# Minibinder substitutions against an SRPBCC family protein

The target is an SRPBCC family protein from Alphaproteobacteria: MIDAVGHVEAAVSADMAWTLLGGFDNLPLWLPKIRKSILEDGGRLRRLALADGVTIIERLLSFDEQKRFYTYAYVSGPDPVEDYVGKVAVETSGPDSCIITWGSFFLPVGLSDLEATERYQGAYTSALRYVKTLLETNARKVPSQDFS

The starting minibinder is: MSEEELFEARLHEVFVALLIRLAKAEPENWDDLVREYAEEGGVSYEDLADKVEDFFGETYRRYRR

Structure prediction before any mutation:
């Protein structure tokens, strides 16, 4: 059993980041390899279609809107993992800054612990760097106004 | 390895084993499993429950007794 974790700091509020990341059905908005996401079983499952036609199914385990995280299990797909539990989280680091974390615990299948850790930490970190760019680019486009 | 490091390693080991079991159970039954794993693993219920609450949040907290 290994854990793999990626993180990034973004120059946007935690609420802005959570608007993008904080929906179980939101993966296509911030992870380009996911072409489509469909919620099933009353929103407890997400069926993900990749651009190459691969299907992934994941189950929601917990969702905490106030603390800005959710956890999920990997049900079906091509990843070399068993007993996979993942977590997506956003933590404030200031009024206009946050730390975004994506990580998981799992038993690697057909990979060494080191290979699996490097692969998944690298994949999470790469995805979160794209998320940072997307958020910070969109923040520059939105005017701020004082409504006092 | 310090006694604190050994304690944290044991708590982490019990927590990881519990994660797999929680993922297969309904949330209303999670607190009973936390108590079972804490006892079996020789760790404090409060320490293990705190880790589970930190990881799963309100989904666990609402049933924590």
């Amino acid at each position: 059993m290994i854990d793999a974790v990626g993180h990034v700091e973004a120059a946007v509020s935690a609420d802005m980041a959570w608007t993008l990341l904080g929906g179980f059905d939101n993966l296509p908005l911030w992870l380009p390899k996911i072409r489509k996401s469909i919620l099933e079983d009353g929103g407890r499952l997400r069926r993900l279609a990749l651009a190459d036609g691969v299907t992934i199914i994941e189950r929601l385990l917990s969702f905490d809107e106030q603390k800005r995280f959710y956890t999920y299990a990997y049900v079906s797909g091509p990843d070399p993992v068993e007993d996979y539990v993942g977590k997506v989280a956003v933590e404030t680091s200031g009024p206009d800054s946050c730390i975004i974390t994506w990580g998981s615990f799992f038993l690697p299948v057909g990979l060494s612990d080191l290979e699996a850790t490097e692969r998944y930490q690298g994949a999470y970190t790469s995805a979160l760097r794209y998320v940072k760019t997307l958020l910070e680019t969109n923040a520059r486009k939105v005017p701020s106004q004082d409504f006092s | 390895m310090s006694e604190e490091e050994l304690f944290e390693a044991r708590l982490h080991e019990v927590f990881v084993a519990l994660l797999i079991r929680l993922a297969k159970a309904e949330p209303e039954n999670w607190d009973d499993l936390v108590r079972e794993y804490a006892e079996e693993g020789g760790v404090s219920y409060e320490d293990l429950a705190d880790k589970v609450e930190d990881f799963f949040g309100e989904t666990y907290r609402r049933y924590r007794r």

All structures and binding outcomes here are computational predictions, not experimental measurements.

Round 1. L19I changes a leucine in the binder's first helix that rests against target F105. The variant scores above the starting design and becomes the running best. I19 touches the same ring, so the gain may come from a better fit of its branched side chain.

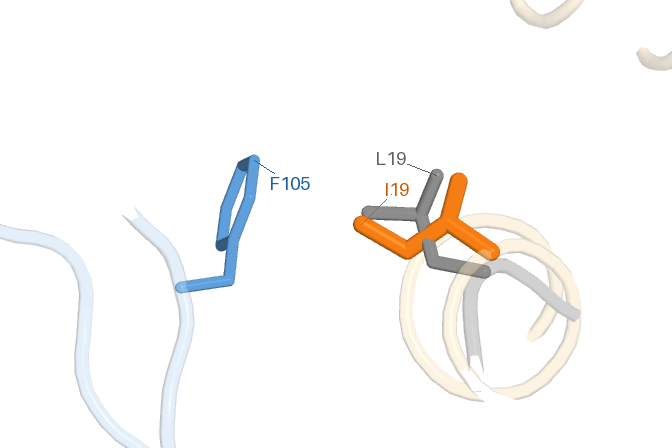
L19I beside target F105, with the old side chain in gray, the new one in orange and the target in blue. In every panel, a dashed line is a polar contact in that particular model; the text follows the consensus of the predictions, so the two can differ.

Round 2. I19L, A23S, E58A and T59E are made together. Binder I19 touches target F105, A23 touches L61 and hydrogen-bonds through its backbone to R59, E58 makes a backbone hydrogen bond to D64, and T59 meets S62. The combination comes out behind in the prediction. Those contacts all survive, and L19 adds target V85. Undoing round 1 may account for some of the loss, but the effects cannot be separated.

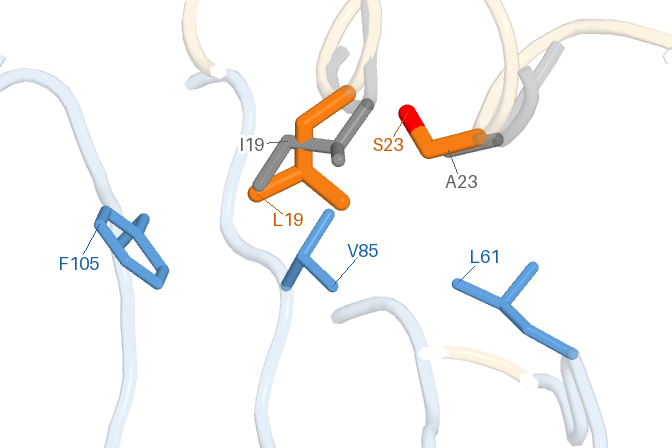
A23S and I19L with target L61, V85 and F105.

Round 3. I19W puts tryptophan in place of the isoleucine against target F105. It scores far below the running best. The model finds no reliable placement for the binder, probably because the large indole does not fit a space suited to isoleucine or leucine.

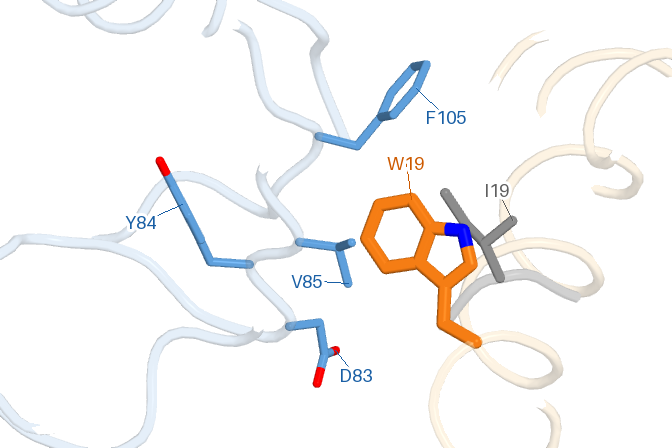
I19W with target D83, Y84, V85 and F105.

Round 4. I20M changes a first-helix residue that touches target M1 and D83. The modelled interface deteriorates. Methionine is longer and more flexible but reaches the same partners, so the contacts do not explain the drop.

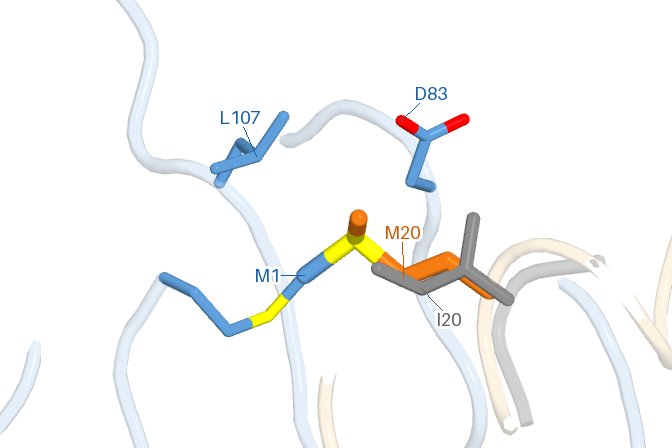
I20M with target M1, D83 and L107.

Round 5. V16E introduces a charge in the first helix, where valine lies against target M1 and F105. The variant is expected to be a much stronger binder and becomes the running best. E16 keeps the F105 contact and loses M1, which hardly accounts for such a gain. Glutamate favors helices more than valine does, so it may steady the helix while its carbon stem still covers the ring.

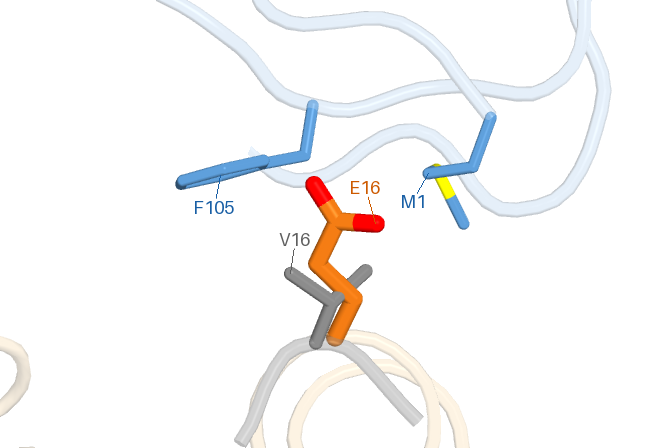
V16E with target M1 and F105.

Round 6. F56V shrinks a residue in the third helix that lies against target L61, S62 and T71 and makes a backbone hydrogen bond to S62. This is predicted to diminish binding sharply. V56 only touches S62, and binder T59 loses a hydrogen bond to the backbone of target F63. The phenyl ring probably both covers this patch and holds the neighboring binder residues in position.

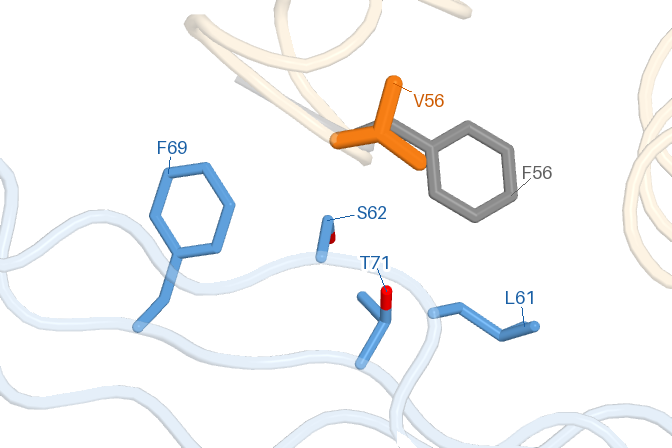
F56V with target L61, S62, F69 and T71.

Round 7. A23I, D54Y, F56Q and E58D alter residues whose backbones hydrogen-bond to target R59, K87, S62 and D64, respectively. Binder A23 also touches target L61, and F56 covers L61, S62 and T71. The variant falls far behind in the prediction, with no dependable bound arrangement. Given round 6, losing the F56 ring is a plausible cause, though the other substitutions may contribute.

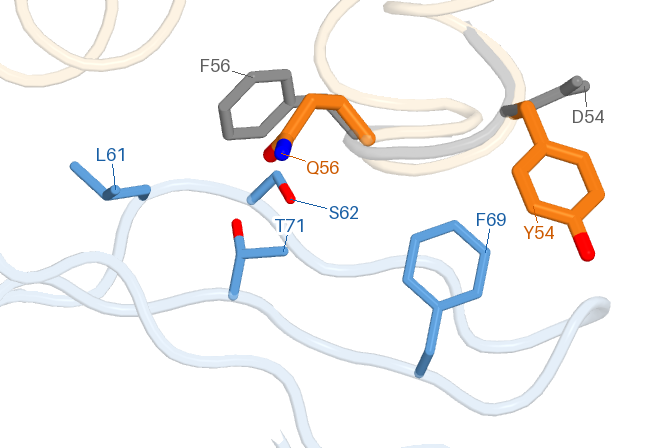
F56Q and D54Y, laid onto the earlier design's pose, with target L61, S62, F69 and T71.

Round 8. V52A trims a third-helix valine that has no lasting contact with the target. The variant scores about level with the running best and is not kept. Alanine makes no contact either, and this version of the binder seems to tolerate the smaller side chain.

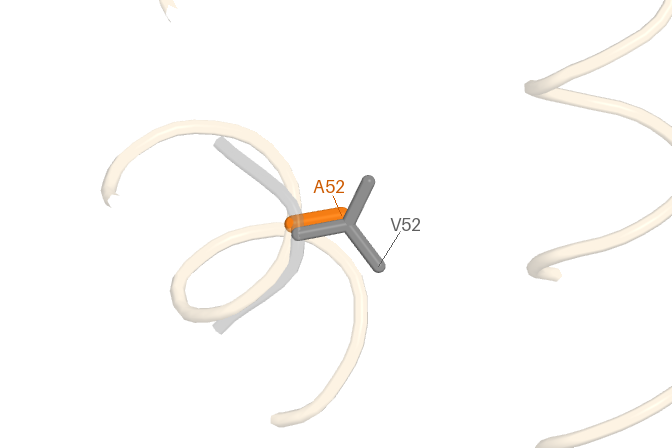
V52A, with no target residue close enough to draw.

Round 9. F7R, L18A, I20M and L22A all fall in the first helix. Of the old residues, only I20 steadily touches the target, at M1 and D83. The modelled interface improves, and all four substitutions enter the running best. M20 now also reaches target L107, and binder W30 comes against target L61, while R7, A18 and A22 make no steady contact. Since I20M alone scored lower in round 4, its effect may depend on E16 or its new companions, or those companions may supply the gain.

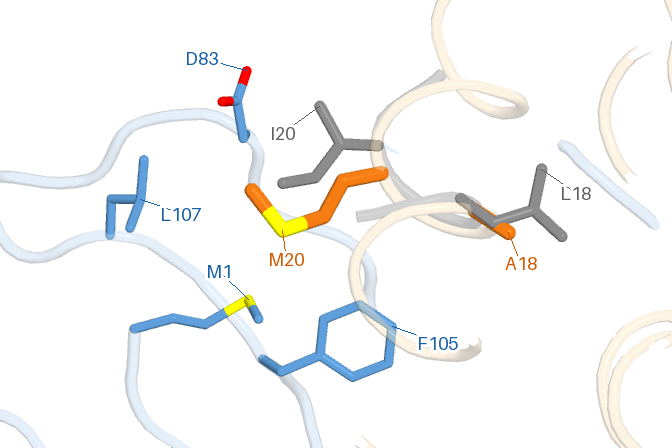
I20M and L18A with target M1, D83, F105 and L107.

Round 10. V52A is made on the updated running best, where the valine still has no steady target contact. This time the variant scores far below, and the model cannot place it with confidence. Target contacts do not explain the contrast with round 8. One possibility is that, after the loss of F7, L18 and L22, the binder's fold cannot spare more hydrophobic bulk.

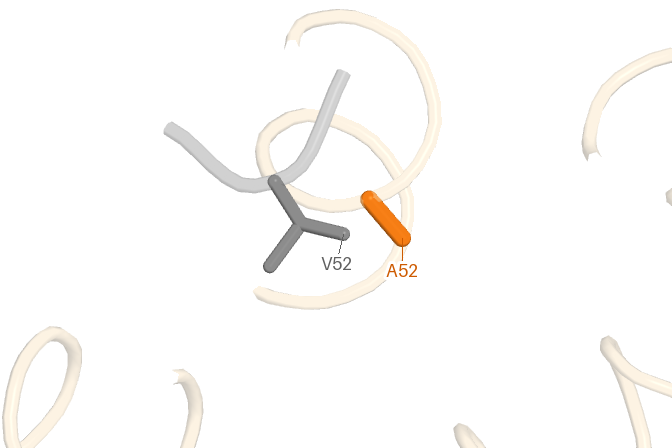
V52A, with no target residue within drawing range.

Round 11. A25S adds a hydroxyl in the loop after the first helix, at a position with no regular target contact. The variant is expected to be a far weaker binder. Its placement becomes uncertain, and no direct contact explains why. Serine may disturb the turn that follows the binding helix.

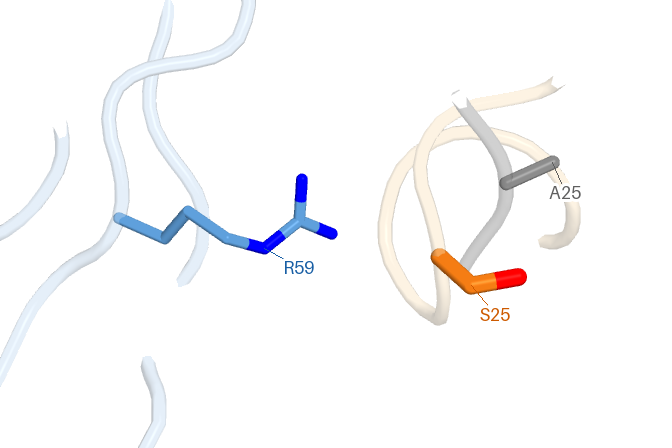
A25S with target R59.

Round 12. F55E replaces a third-helix phenylalanine that sits among target T71, V85, K87 and F105 and makes a backbone hydrogen bond to K87. The modelled interface deteriorates severely, and no convincing complex remains. Although glutamate could in principle pair with K87, it probably cannot replace the ring's nonpolar packing, and burying its charge would be costly.

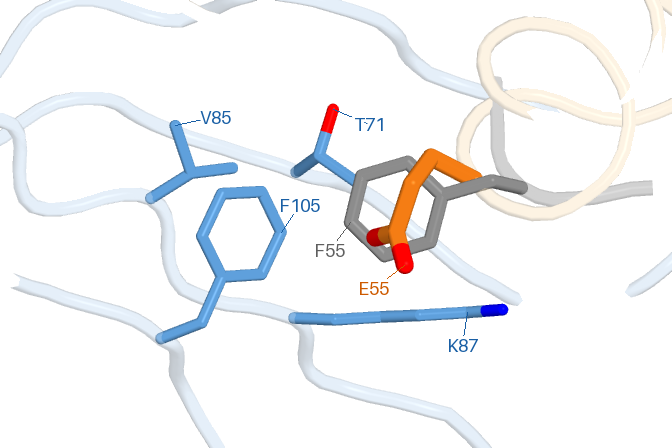
F55E with target T71, V85, K87 and F105.

Round 13. A17L enlarges a first-helix residue that does not steadily touch the target. The prediction is essentially unchanged, and alanine stays. Leucine gains no contact, which suggests that the added bulk points away from the interface.

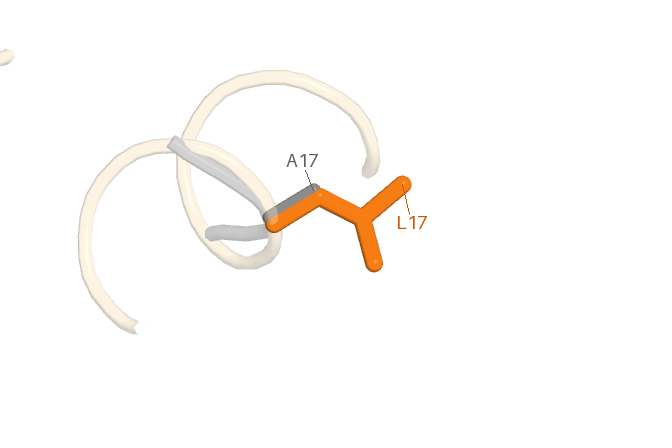
A17L, with no target residue near enough to show.

Round 14. M20A, K24E, D54L and F56W are combined. Binder M20 touches target M1, D83 and L107, K24 forms a salt bridge with D83, D54 makes a backbone hydrogen bond to K87, and F56 covers L61, S62 and T71. The set is predicted to diminish binding greatly, and no trustworthy pose emerges. Lost packing at 20, repulsion between E24 and target D83, and crowding at 56 are all possible causes, but none is tested alone.

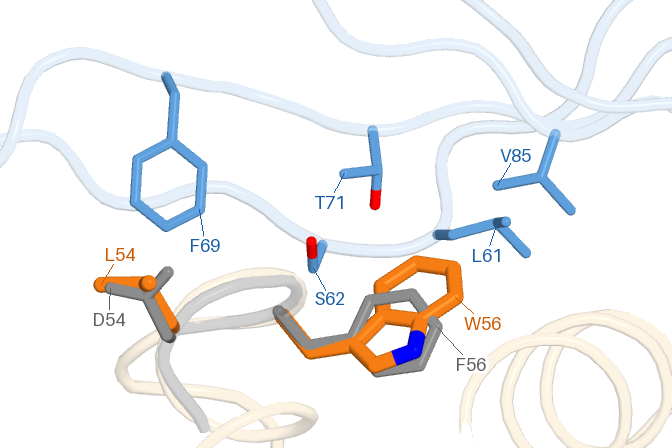
F56W and D54L, laid onto the earlier design's pose, with target L61, S62, F69, T71 and V85.

Round 15. N29E adds a charge in the second helix, where asparagine has no stable target partner. The variant comes out roughly even in the prediction and is not kept. E29 finds no partner either. Its neighbor W30 loses contact with target L61, apparently at little cost.

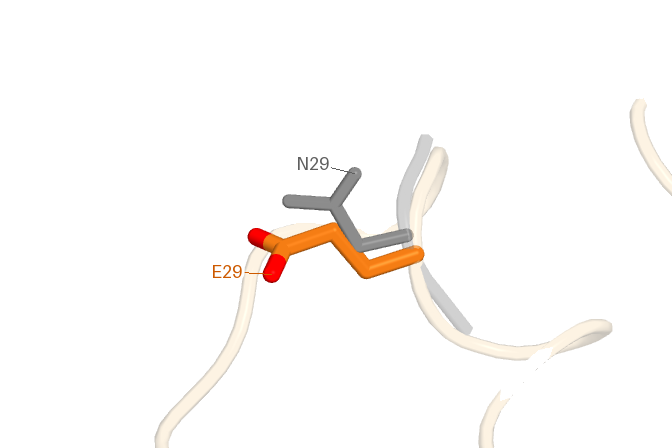
N29E, with no target residue close enough to draw.

Round 16. Y37M removes a second-helix aromatic ring that makes no consistent target contact. Predicted binding stays about the same, so tyrosine remains. M37 also stays clear of the target. The contact between binder W30 and target L61 disappears again, further suggesting that it is dispensable.

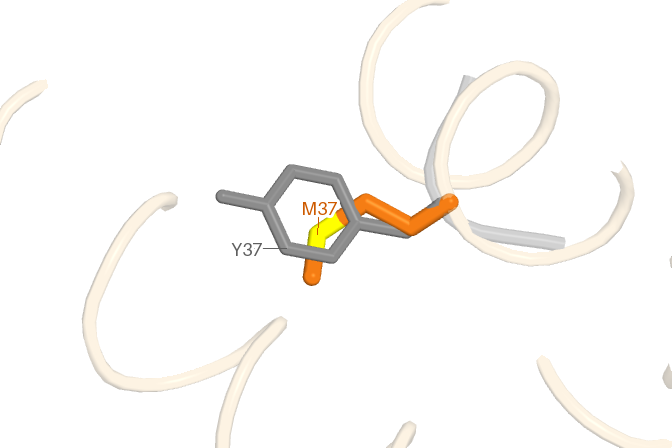
Y37M, with no target residue within drawing range.

Round 17. I19Q puts a polar amide where isoleucine now rests against target V85 and F105. It scores far below the running best. Q19 only grazes target M1, V85 and F105, while binder W30 leaves target L61 and binder E16 is no longer close to target D3. Together with rounds 1 and 3, this suggests that the site needs a nonpolar side chain of moderate size.

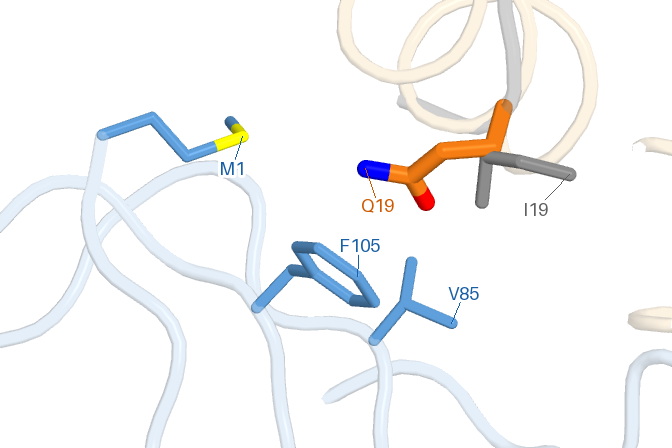
I19Q with target M1, V85 and F105.

Round 18. M20L changes the methionine that touches target M1, D83 and L107. The variant is expected to bind about as well as the running best, and methionine is retained. Leucine keeps M1 and D83 and trades L107 for V85, so the two nonpolar side chains seem to offer comparable packing.

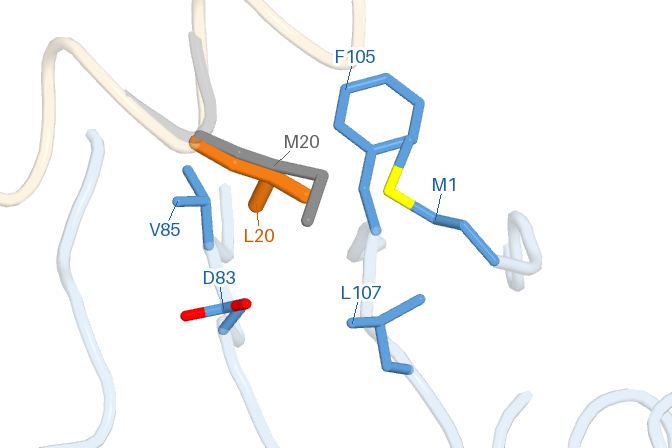
M20L with target M1, D83, V85, F105 and L107.

Round 19. H12S shortens a first-helix histidine that only brushes target D3. The modelled interface is neither clearly better nor worse, and the substitution is not kept. Serine has no steady contact, which suggests that histidine contributes little at this edge.

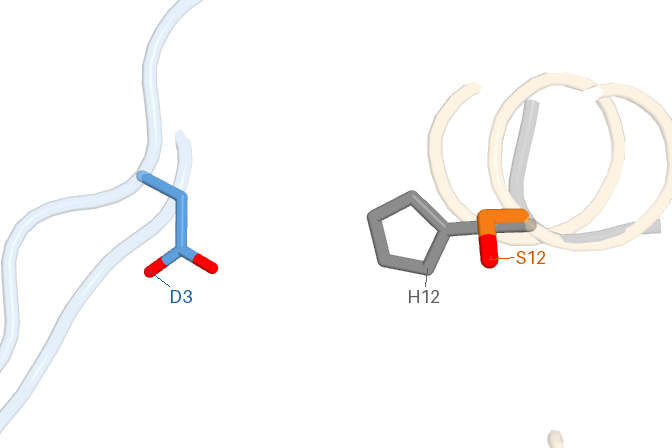
H12S with target D3.

The best design overall comes from round 9 and carries F7R, V16E, L18A, L19I, I20M and L22A. It scores far above the starting design, and its interface is predicted with confidence.

Its sequence is: MSEEELREARLHEVFEAAIMRAAKAEPENWDDLVREYAEEGGVSYEDLADKVEDFFGETYRRYRR

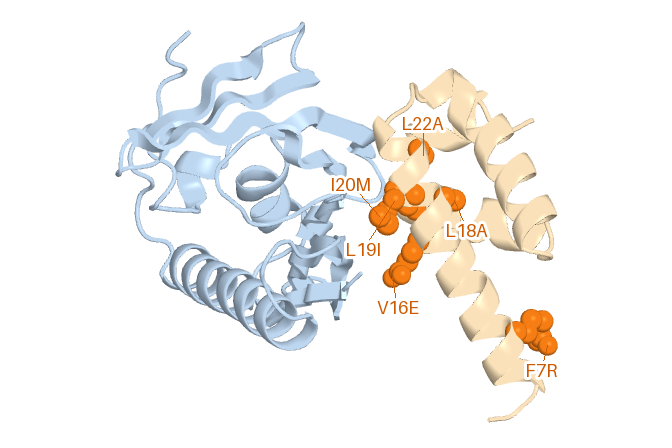
The final complex, with the target in pale blue, the binder in pale orange and the side chains that differ from the start as orange spheres.

The predictions favor a binder that covers the target's strand surface with closely fitted nonpolar side chains. Binder positions 19, 55 and 56 appear to carry the interface. Position 19 does best with isoleucine against target V85 and F105. Phenylalanine is favored both at 55, among target T71, V85, K87 and F105, and at 56, over target L61, S62 and T71.

Around that center, methionine and leucine do about equally well at binder position 20 in the final design. Glutamate is strongly favored over valine at 16, even though it ends up near the like charge of target D3. The best model also has a salt bridge from binder K24 to target D83, and backbone hydrogen bonds from binder A23, D54, F55, F56 and E58, though their individual worth is untested.

The predictions argue against tryptophan or glutamine at binder position 19, glutamate at 55 and valine at 56. The substitutions tried at 12, 17, 29 and 37 make little difference, but a lack of target contact does not make a position safe to change. In the final design, the model favors keeping both A25 and V52, probably because they support the binder's own shape.